# Tuning a nanobody against Coenzyme PQQ synthesis D

The starting design was a 126-residue nanobody, set against a largely helical face of Coenzyme PQQ synthesis D from Pseudomonadota. All structures and binding changes described here came from a computational model, and none was observed in an experiment.

Target sequence: MINISDSTSVKLSSQFRFQWEEAQQSFVLLYPEGMIQLSASAGEILNRCQQQITIAEIISDLQTAFAEADPNELAADVREFIQEANDQAWLEIKHQKL

Starting nanobody: DVQLVESGGGLVQAGGSLRLSCAASGFTFRLYNMYWGRQAPGKGREWVSGINSNGGNTAYASSVKGRFTISRDNAKNTLYLQMNNLKPEDTALYYCVKPRADLYNVLYISLDRAYWGQGTQVTVSS

Co-folded model of the target and the binder:
């Protein structure tokens, strides 16, 4: 069981293509058999996961971009999102060697 | 802190109308789907309606479809519920609901993974 922490690196799984869909007015994940329509918050988080990135870096970037949000609540939402997205196999977890 | 402050409840005769409001703060409102829930005395919480982040799609519980209209104003960080043709069974504490972690663009929500406001009481007399 891999532990997820702020130092954990993630990247969008190569089985998905992340893009904006004008017809849907949302970000989507495309795969060979279909399309997943993302929430707007999920789209913002995954937009930052197109290259390998740590959870701490995602949180810092989002806190800067969305300064009106409570920074601790934003961080908690990101951590919970990453866990849920990993459970759905949307992400590749890059376990950091000690 | 995430804050959700509901208002607009009250006592109304059956067949009447009320408009509920929810003032939201502490998060980027325009990025989140938002929901209304309710809880009648002695009963569990019930999903009532949902609206996506840009306001383009809405959904309703079958018990309220055609009578209630959810809307939002992202410039004012405010969620609304217009309730028409109210029935005694609509009597409940009504809650504004923000999801904690939203993966999918869905218009209904599991109630155990959300932030809830304090609620506004709606009482419908026969």
């Amino acid at each position: 069981m891999i532990n997820i922490s702020d130092s954990t690196s993630v990247k969008l799984s190569s089985q998905f293509r992340f893009q904006w869909e004008e017809a849907q007015q949302s970000f989507v994940l495309l795969y060979p058999e279909g399309m997943i329509q993302l929430s707007a918050s999920a789209g913002e988080i995954l937009n930052r996961c197109q290259q390998q990135i740590t959870i701490a870096e995602i949180i810092s970037d989002l806190q800067t971009a969305f300064a009106e949000a409570d920074p601790n609540e934003l961080a908690a939402d990101v951590r919970e999102f990453i866990q849920e997205a990993n459970d759905q196999a949307w992400l590749e977890i890059k376990h950091q060697k000690l | 802190d995430v804050q959700l402050v509901e208002s607009g409840g009250g006592l109304v005769q059956a067949g009447g109308s009320l408009r509920l409001s929810c003032a939201a703060s502490g998060f980027t409102f325009r990025l989140y789907n938002m929901y209304w829930g309710r809880q009648a005395p002695g009963k569990g919480r019930e999903w009532v309606s949902g609206i996506n982040s840009n306001g383009g799609n809405t959904a309703y519980a079958s018990s309220v479809k055609g009578r209630f209209t959810i809307s939002r104003d992202n410039a004012k960080n405010t969620l609304y519920l217009q309730m028409n043709n109210l029935k005694p069974e609509d009597t409940a504490l009504y809650y504004c609901v923000k999801p904690r972690a939203d993966l999918y663009n869905v218009l209904y929500i599991s109630l155990d993974r959300a932030y809830w406001g304090q609620g506004t009481q709606v009482t419908v007399s026969s």

Residues are numbered sequentially along each chain, not by an antibody scheme.

In CDR1, the nanobody's Leu31 lay against the target's Ala40, Ser41, Glu44 and Phe66. In CDR3, Lys98, Arg100 and Arg113 formed salt bridges along an acidic target helix carrying Asp77, Glu80 and Glu84. Further along CDR3, Leu103 and Tyr104 met a nonpolar patch around the target's Trp90, while the loop's backbone hydrogen-bonded to the target's Gln37 and Ser39. The nanobody's N-terminus sat near the target's Asp70 and Glu73.

Each step tested a substitution on the incumbent, the best design up to that point.

## Step 1: Y32D

Y32D, in CDR1, was predicted to be harmful. The tyrosine had rested against the target's Ser41 and donated a hydrogen bond to Asp77. With aspartate there, the model could not place the nanobody with confidence, so no new contacts could be read. Removing a ring and putting a negative charge near Asp77 are both plausible causes.

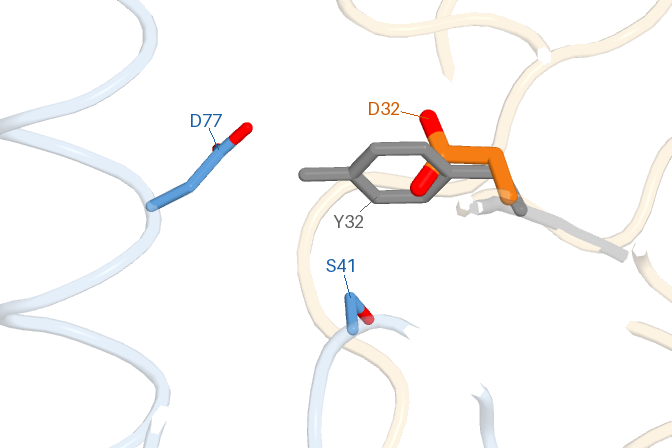
Y32D beside the target's Ser41 and Asp77, with the old side chain in gray, the new one in orange and target residues in blue. Each close-up shows one of several predicted models, with close polar atoms joined by dashes; the discussion ignores those that don't recur across predictions.

## Step 2: L103K

The CDR3 substitution L103K underperformed in silico. Leucine had nestled against the target's Phe81, Glu84 and Trp90, with its backbone bonded to that of Ser39. The lysine variant gave no reliable binding geometry. Despite the nearby glutamate, this spot probably suits a compact hydrocarbon better than a charge that needs to stay hydrated.

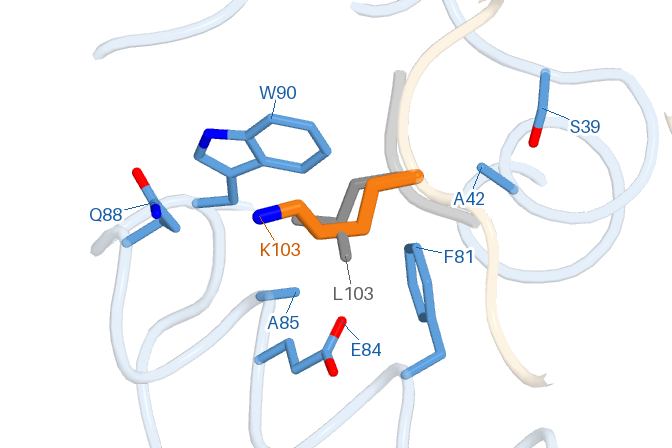
L103K among the target's Ser39, Phe81, Glu84 and Trp90.

## Step 3: Y104Q

Predicted affinity was essentially unchanged by Y104Q, in CDR3. Glutamine kept the tyrosine's contact with the target's Ile36 and Trp90 but lost its hydrogen bond to Gln88. Neither that bond nor the aromatic ring seemed to offer much net benefit, and the starting design remained the incumbent.

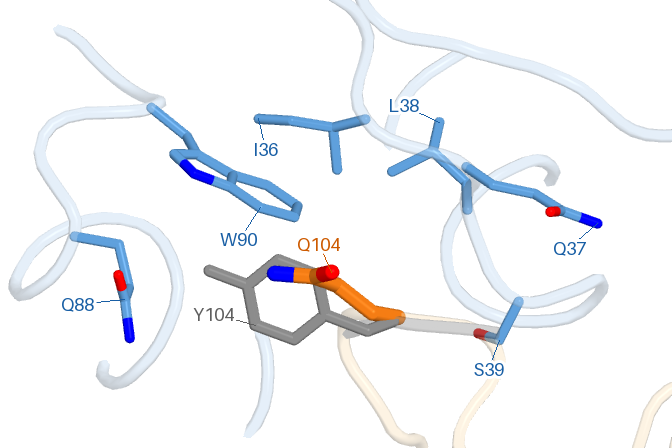
Y104Q with the target's Ile36, Gln88 and Trp90.

## Step 4: Y104S

With Y104S, the nanobody was expected to be a much stronger binder, and this design became the incumbent. Serine gave up the contacts with the target's Trp90 and Gln88 and only grazed the stretch from Ile36 to Ser39. The gains appeared elsewhere: the nanobody's Tyr32 settled against the target's Asp77, and its Arg100 gained a salt bridge with Glu73 and contact with Ala76.

One reading is that a side chain as long as tyrosine or glutamine had kept the nanobody from seating fully. Shortening it may have given up a local contact for a better overall fit.

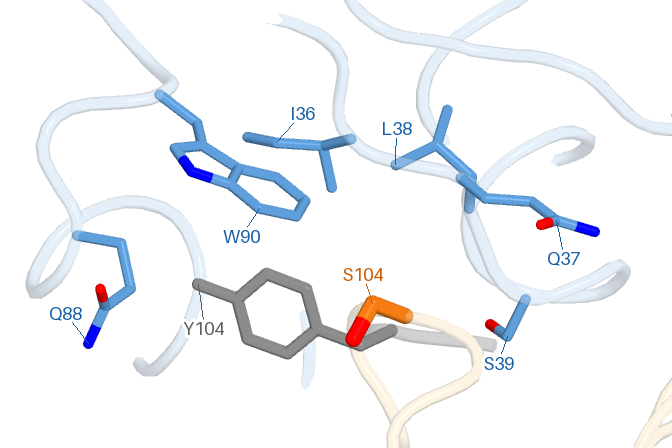
Y104S with the target's Ile36 to Ser39, Gln88 and Trp90.

## Step 5: N57L

N57L, in CDR2, made little difference in silico and was not kept. Both asparagine and leucine merely brushed the target's Gln37, leaving a hydrophobic side chain little to bury. Nearby, the nanobody's Asn105 traded its packing against Gln37 for a hydrogen bond to the backbone of the target's Leu38, apparently an even exchange.

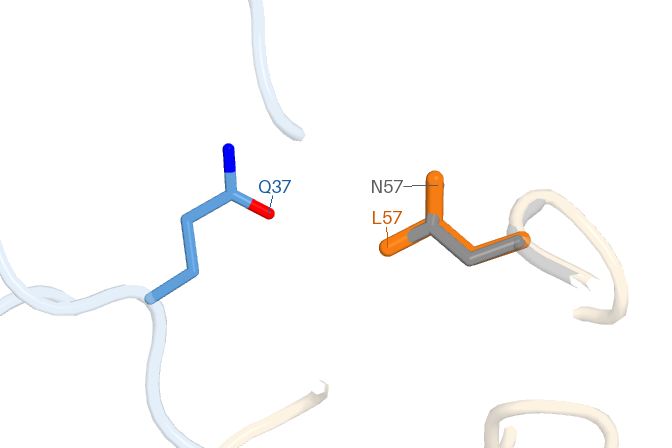
N57L near the target's Gln37.

## Step 6: Y115L

Predicted affinity increased with Y115L, at the end of CDR3, and the substitution joined Y104S in the incumbent. Tyrosine had leaned on the target's Glu73 and hydrogen-bonded to it, whereas leucine hardly reached it.

Those contacts alone do not explain the gain. Since the nanobody's Arg100 had also begun pairing with Glu73, the tyrosine's hydroxyl may have been competing for the same carboxylate.

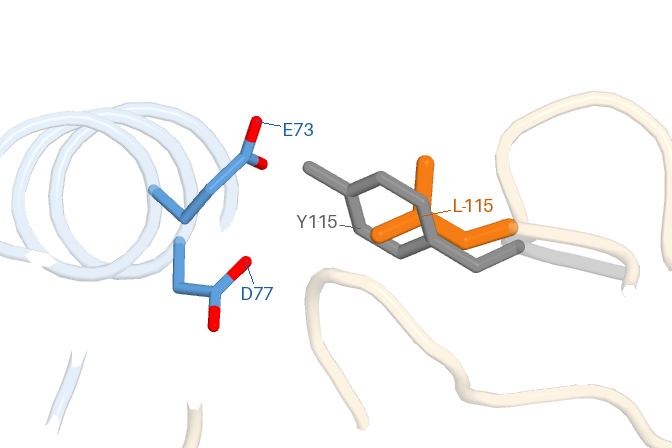
Y115L near the target's Glu73 and Asp77.

## Step 7: L31W

L31W, in CDR1, was predicted to be very harmful. Tryptophan kept the backbone hydrogen bond to the target's Ser41 and reached new partners in Leu62 and Leu74, but it lost leucine's contact with Ala40. Its neighbors suffered too: the nanobody's Thr28 no longer packed against the target's Glu68, nor its Tyr32 against Ser41. The large ring probably fitted only by displacing the rest of the loop.

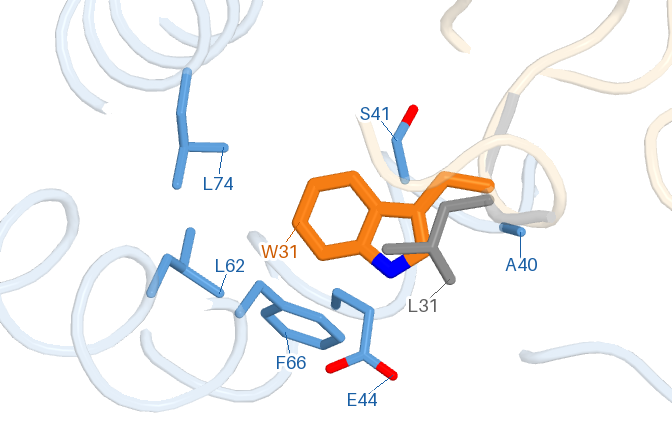
L31W among the target's Ala40, Ser41, Glu44, Leu62, Phe66 and Leu74.

## Step 8: L31Y

Tyrosine at the same position, L31Y, also underperformed by a wide margin in silico. It retained the backbone bond to the target's Ser41 and leucine's contacts with Ala40, Glu44 and Phe66, though not its packing against Ser41. The nanobody's Thr28 lost both its hydrogen bond and its packing with the target's Glu68. Both aromatics had thus disturbed Thr28, suggesting a site with room for leucine and little more. Leu31 stayed.

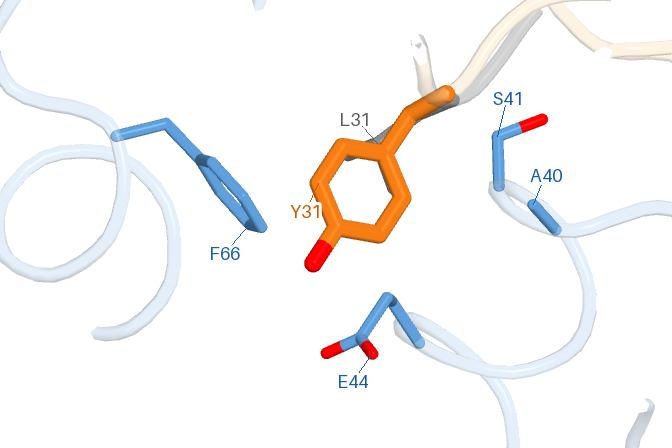
L31Y among the target's Ala40, Ser41, Glu44 and Phe66.

## Step 9: P99R

P99R, in CDR3, was predicted to be helpful and was carried forward alongside Y104S and Y115L. Proline had made no lasting contact with the target, while arginine formed a salt bridge with Glu84. A long, positive side chain is a natural match for this acidic helix, and the new pairing probably explains the gain, although removing proline also frees the backbone. The improvement came despite the nanobody's Asp1 moving close to the like-charged Glu73 of the target.

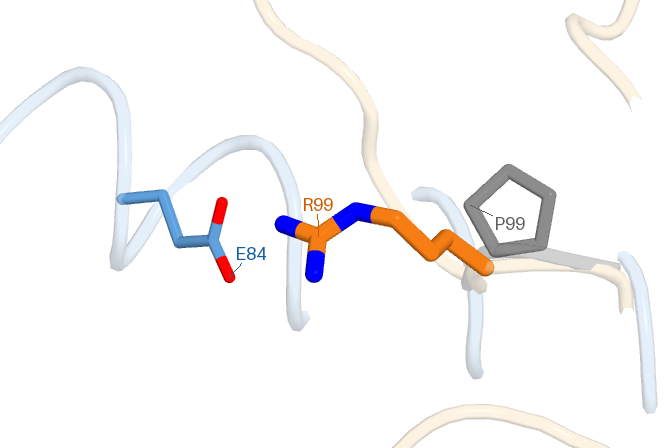
P99R with the target's Glu84.

## Step 10: R100K

Predicted affinity decreased with R100K, the next position in CDR3. By now the arginine formed salt bridges with the target's Glu73 and Asp77, hydrogen-bonded to the Glu73 backbone, and lay along Ala76, Asp77 and Glu80. Lysine kept only the packing against Asp77 and Glu80, and the nanobody's Tyr32 slipped off the target's Ser41.

Positive charge alone was evidently not enough. Arginine's broad guanidinium group can engage several acceptors at once, an arrangement that lysine's amine did not reproduce. Arg100 was retained.

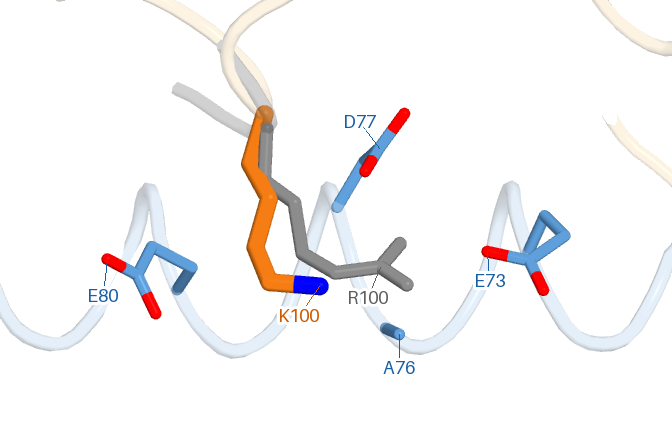
R100K with the target's Glu73, Ala76, Asp77 and Glu80.

## Step 11: L103Y

The L103Y variant was expected to be a weaker binder than the incumbent. Tyrosine preserved the backbone bond to the target's Ser39 and still touched Phe81 and Trp90, but it lost the contacts leucine had with Glu84 and Ala85. Taken with the lysine result, this suggested that the patch prefers a branched, nonpolar side chain to a longer one with a polar tip.

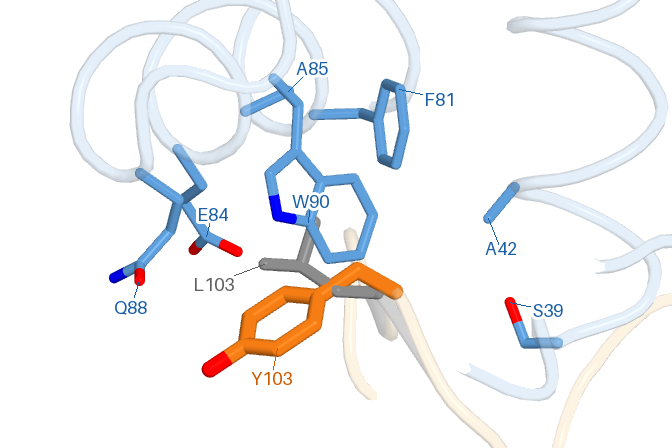
L103Y among the target's Ser39, Phe81, Glu84, Ala85 and Trp90.

## Step 12: D102Y

D102Y, in CDR3, caused a large drop in predicted affinity. Aspartate's only steady contact had been a hydrogen bond from its backbone to the target's Ser39. Tyrosine lost that bond and made only glancing contacts around it. The nanobody's Leu103 also lost its backbone bond to Ser39, and its Ala101 came away from the target's Phe81. Asp1 moved clear of Glu73, but any relief was outweighed. The spread of losses hinted that Asp102 helped shape the loop.

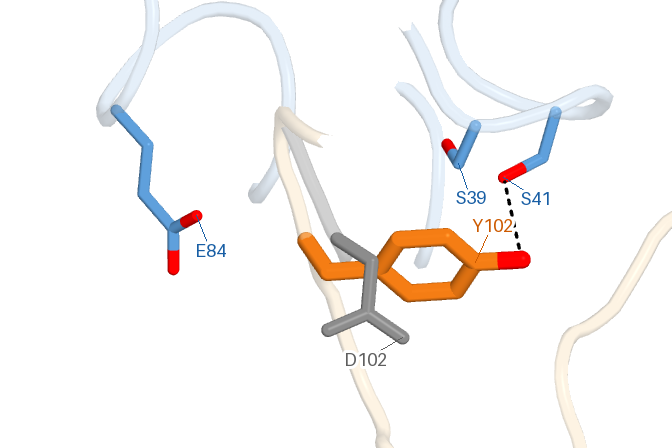
D102Y near the target's Ser39, Ser41 and Glu84.

## Step 13: L115F

L115F was predicted to be harmless but no improvement, so leucine stayed. Like leucine, phenylalanine had only marginal contact with the target's Glu73. Because phenylalanine is tyrosine without the hydroxyl, the earlier gain at this position more likely came from losing that group than from losing the ring.

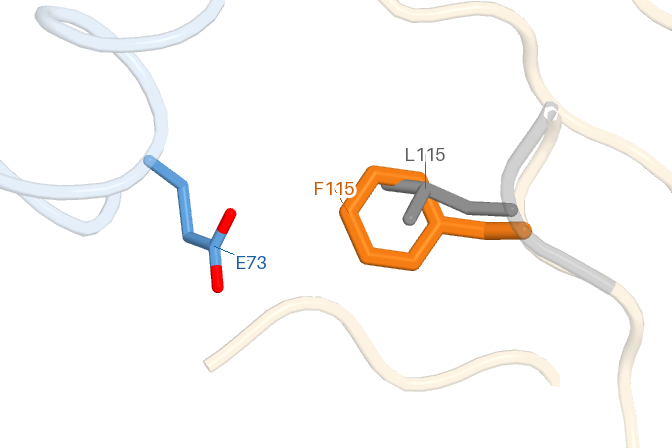
L115F near the target's Glu73.

## Step 14: Y32F

In silico, Y32F performed about as well as the incumbent and was not adopted. Phenylalanine lost the hydrogen bond to the target's Asp77 but still lay against Ser41 and Asp77. Set beside Y32D, this implied that an uncharged ring filling the space mattered more than the hydroxyl.

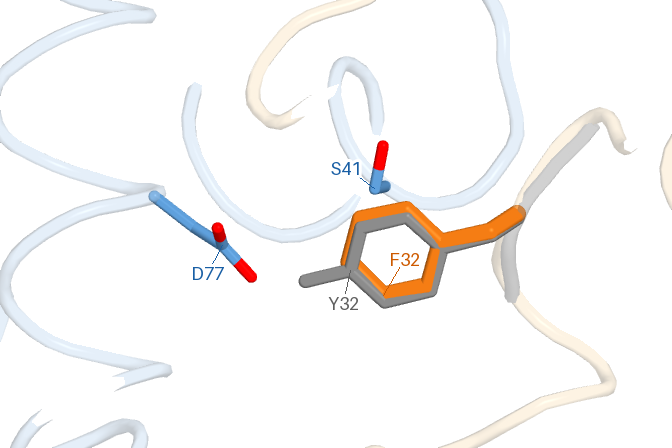
Y32F with the target's Ser41 and Asp77.

## Step 15: G26F

G26F, in CDR1, left predicted affinity about where it was. Glycine and phenylalanine made the same backbone-to-backbone hydrogen bond with the target's Asp70, and the ring found no steady partner. A main-chain contact can be indifferent to the side chain, as this one seemed to be. Glycine was kept.

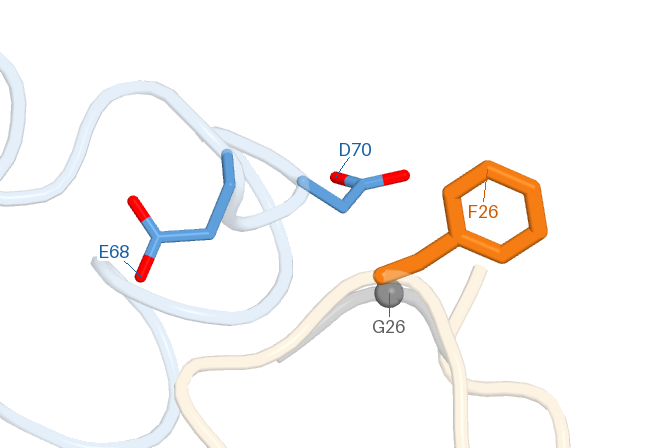
G26F near the target's Glu68 and Asp70.

## Step 16: N54G

The CDR2 substitution N54G was predicted to be harmless, with no benefit to carry forward. Asparagine had just skimmed the target's Gln25, and glycine made no consistent contact. As with position 57, this part of the nanobody appeared too peripheral to matter much.

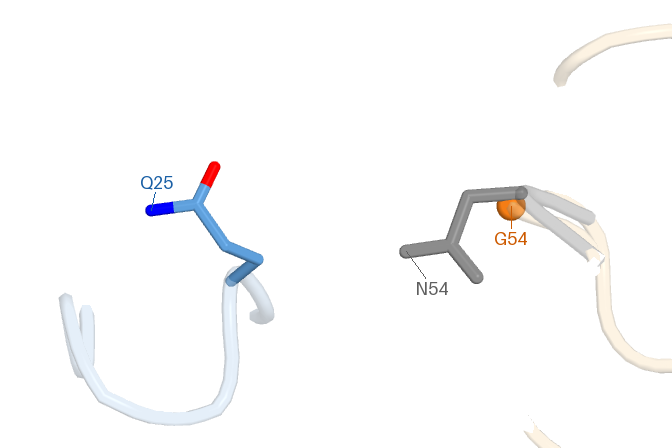
N54G near the target's Gln25.

## Step 17: S104N

With S104N, the nanobody was expected to bind about as well as the incumbent, which kept its serine. Asparagine likewise made only light contact with the target's Gln37 to Ser39. The nanobody's Leu103 gained contact with the target's Gln88, while its Asn105 lost a backbone bond to Gln37. Short polar residues thus seemed to suit position 104 better than the longer glutamine and tyrosine, both of which had reached the target's Trp90.

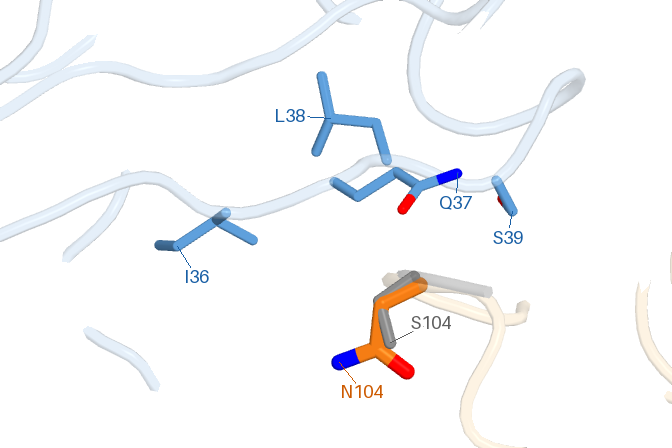
S104N beside the target's Ile36 to Ser39.

## Step 18: D102L

D102L underperformed badly in silico and was discarded. Leucine kept this position's own backbone bond to the target's Ser39, yet the nanobody's Leu103 again lost its bond to that residue. As with tyrosine, moving Asp1 away from the target's Glu73 did not compensate. The shared loss suggested that aspartate holds the loop in a shape that presents the Leu103 backbone to the target, though the contacts did not show how.

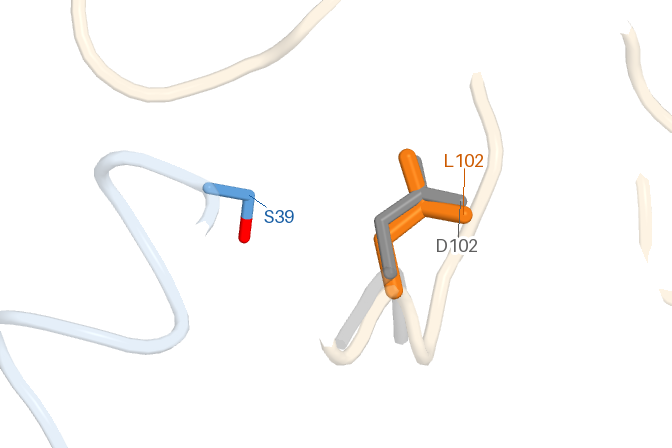
D102L beside the target's Ser39.

## The final design: P99R/Y104S/Y115L

The best design combined P99R/Y104S/Y115L. It was expected to be a much stronger binder than the starting nanobody, and its interface was modelled with confidence.

Final nanobody: DVQLVESGGGLVQAGGSLRLSCAASGFTFRLYNMYWGRQAPGKGREWVSGINSNGGNTAYASSVKGRFTISRDNAKNTLYLQMNNLKPEDTALYYCVKRRADLSNVLYISLDRALWGQGTQVTVSS

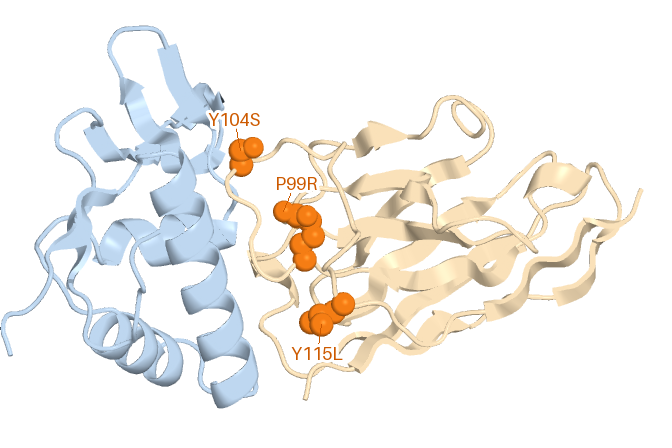
The final complex, with the target in pale blue, the nanobody in pale orange and the side chains changed by P99R/Y104S/Y115L as orange spheres.

## What this target wants from a binder

The predictions favor positive charge along the target's acidic helix. In the final nanobody, Lys98 paired with Asp77, Arg99 and Arg113 with Glu84, and Arg100 with Glu73 and Asp77. Position 100 called for arginine rather than lysine.

They also favor closely fitted nonpolar side chains: leucine at nanobody position 31, against the target's Ala40 and Phe66, and leucine at 103, against Phe81, Ala85 and Trp90. Position 32 accepted either tyrosine or phenylalanine. Backbone hydrogen bonds to the target's Ser39 and Ser41 accompanied those leucines, and Asp102 appeared to support the pairing with Ser39.

Elsewhere, the model preferred a short polar residue at nanobody position 104 and a nonpolar one without a hydroxyl at 115, even though both choices gave up direct contacts. The substitutions tried at 26, 54 and 57 made little difference. On these predictions, the things to avoid are large aromatics at 31, aspartate at 32, bulky or hydrophobic replacements for Asp102, lysine or tyrosine at 103, and long side chains at 104.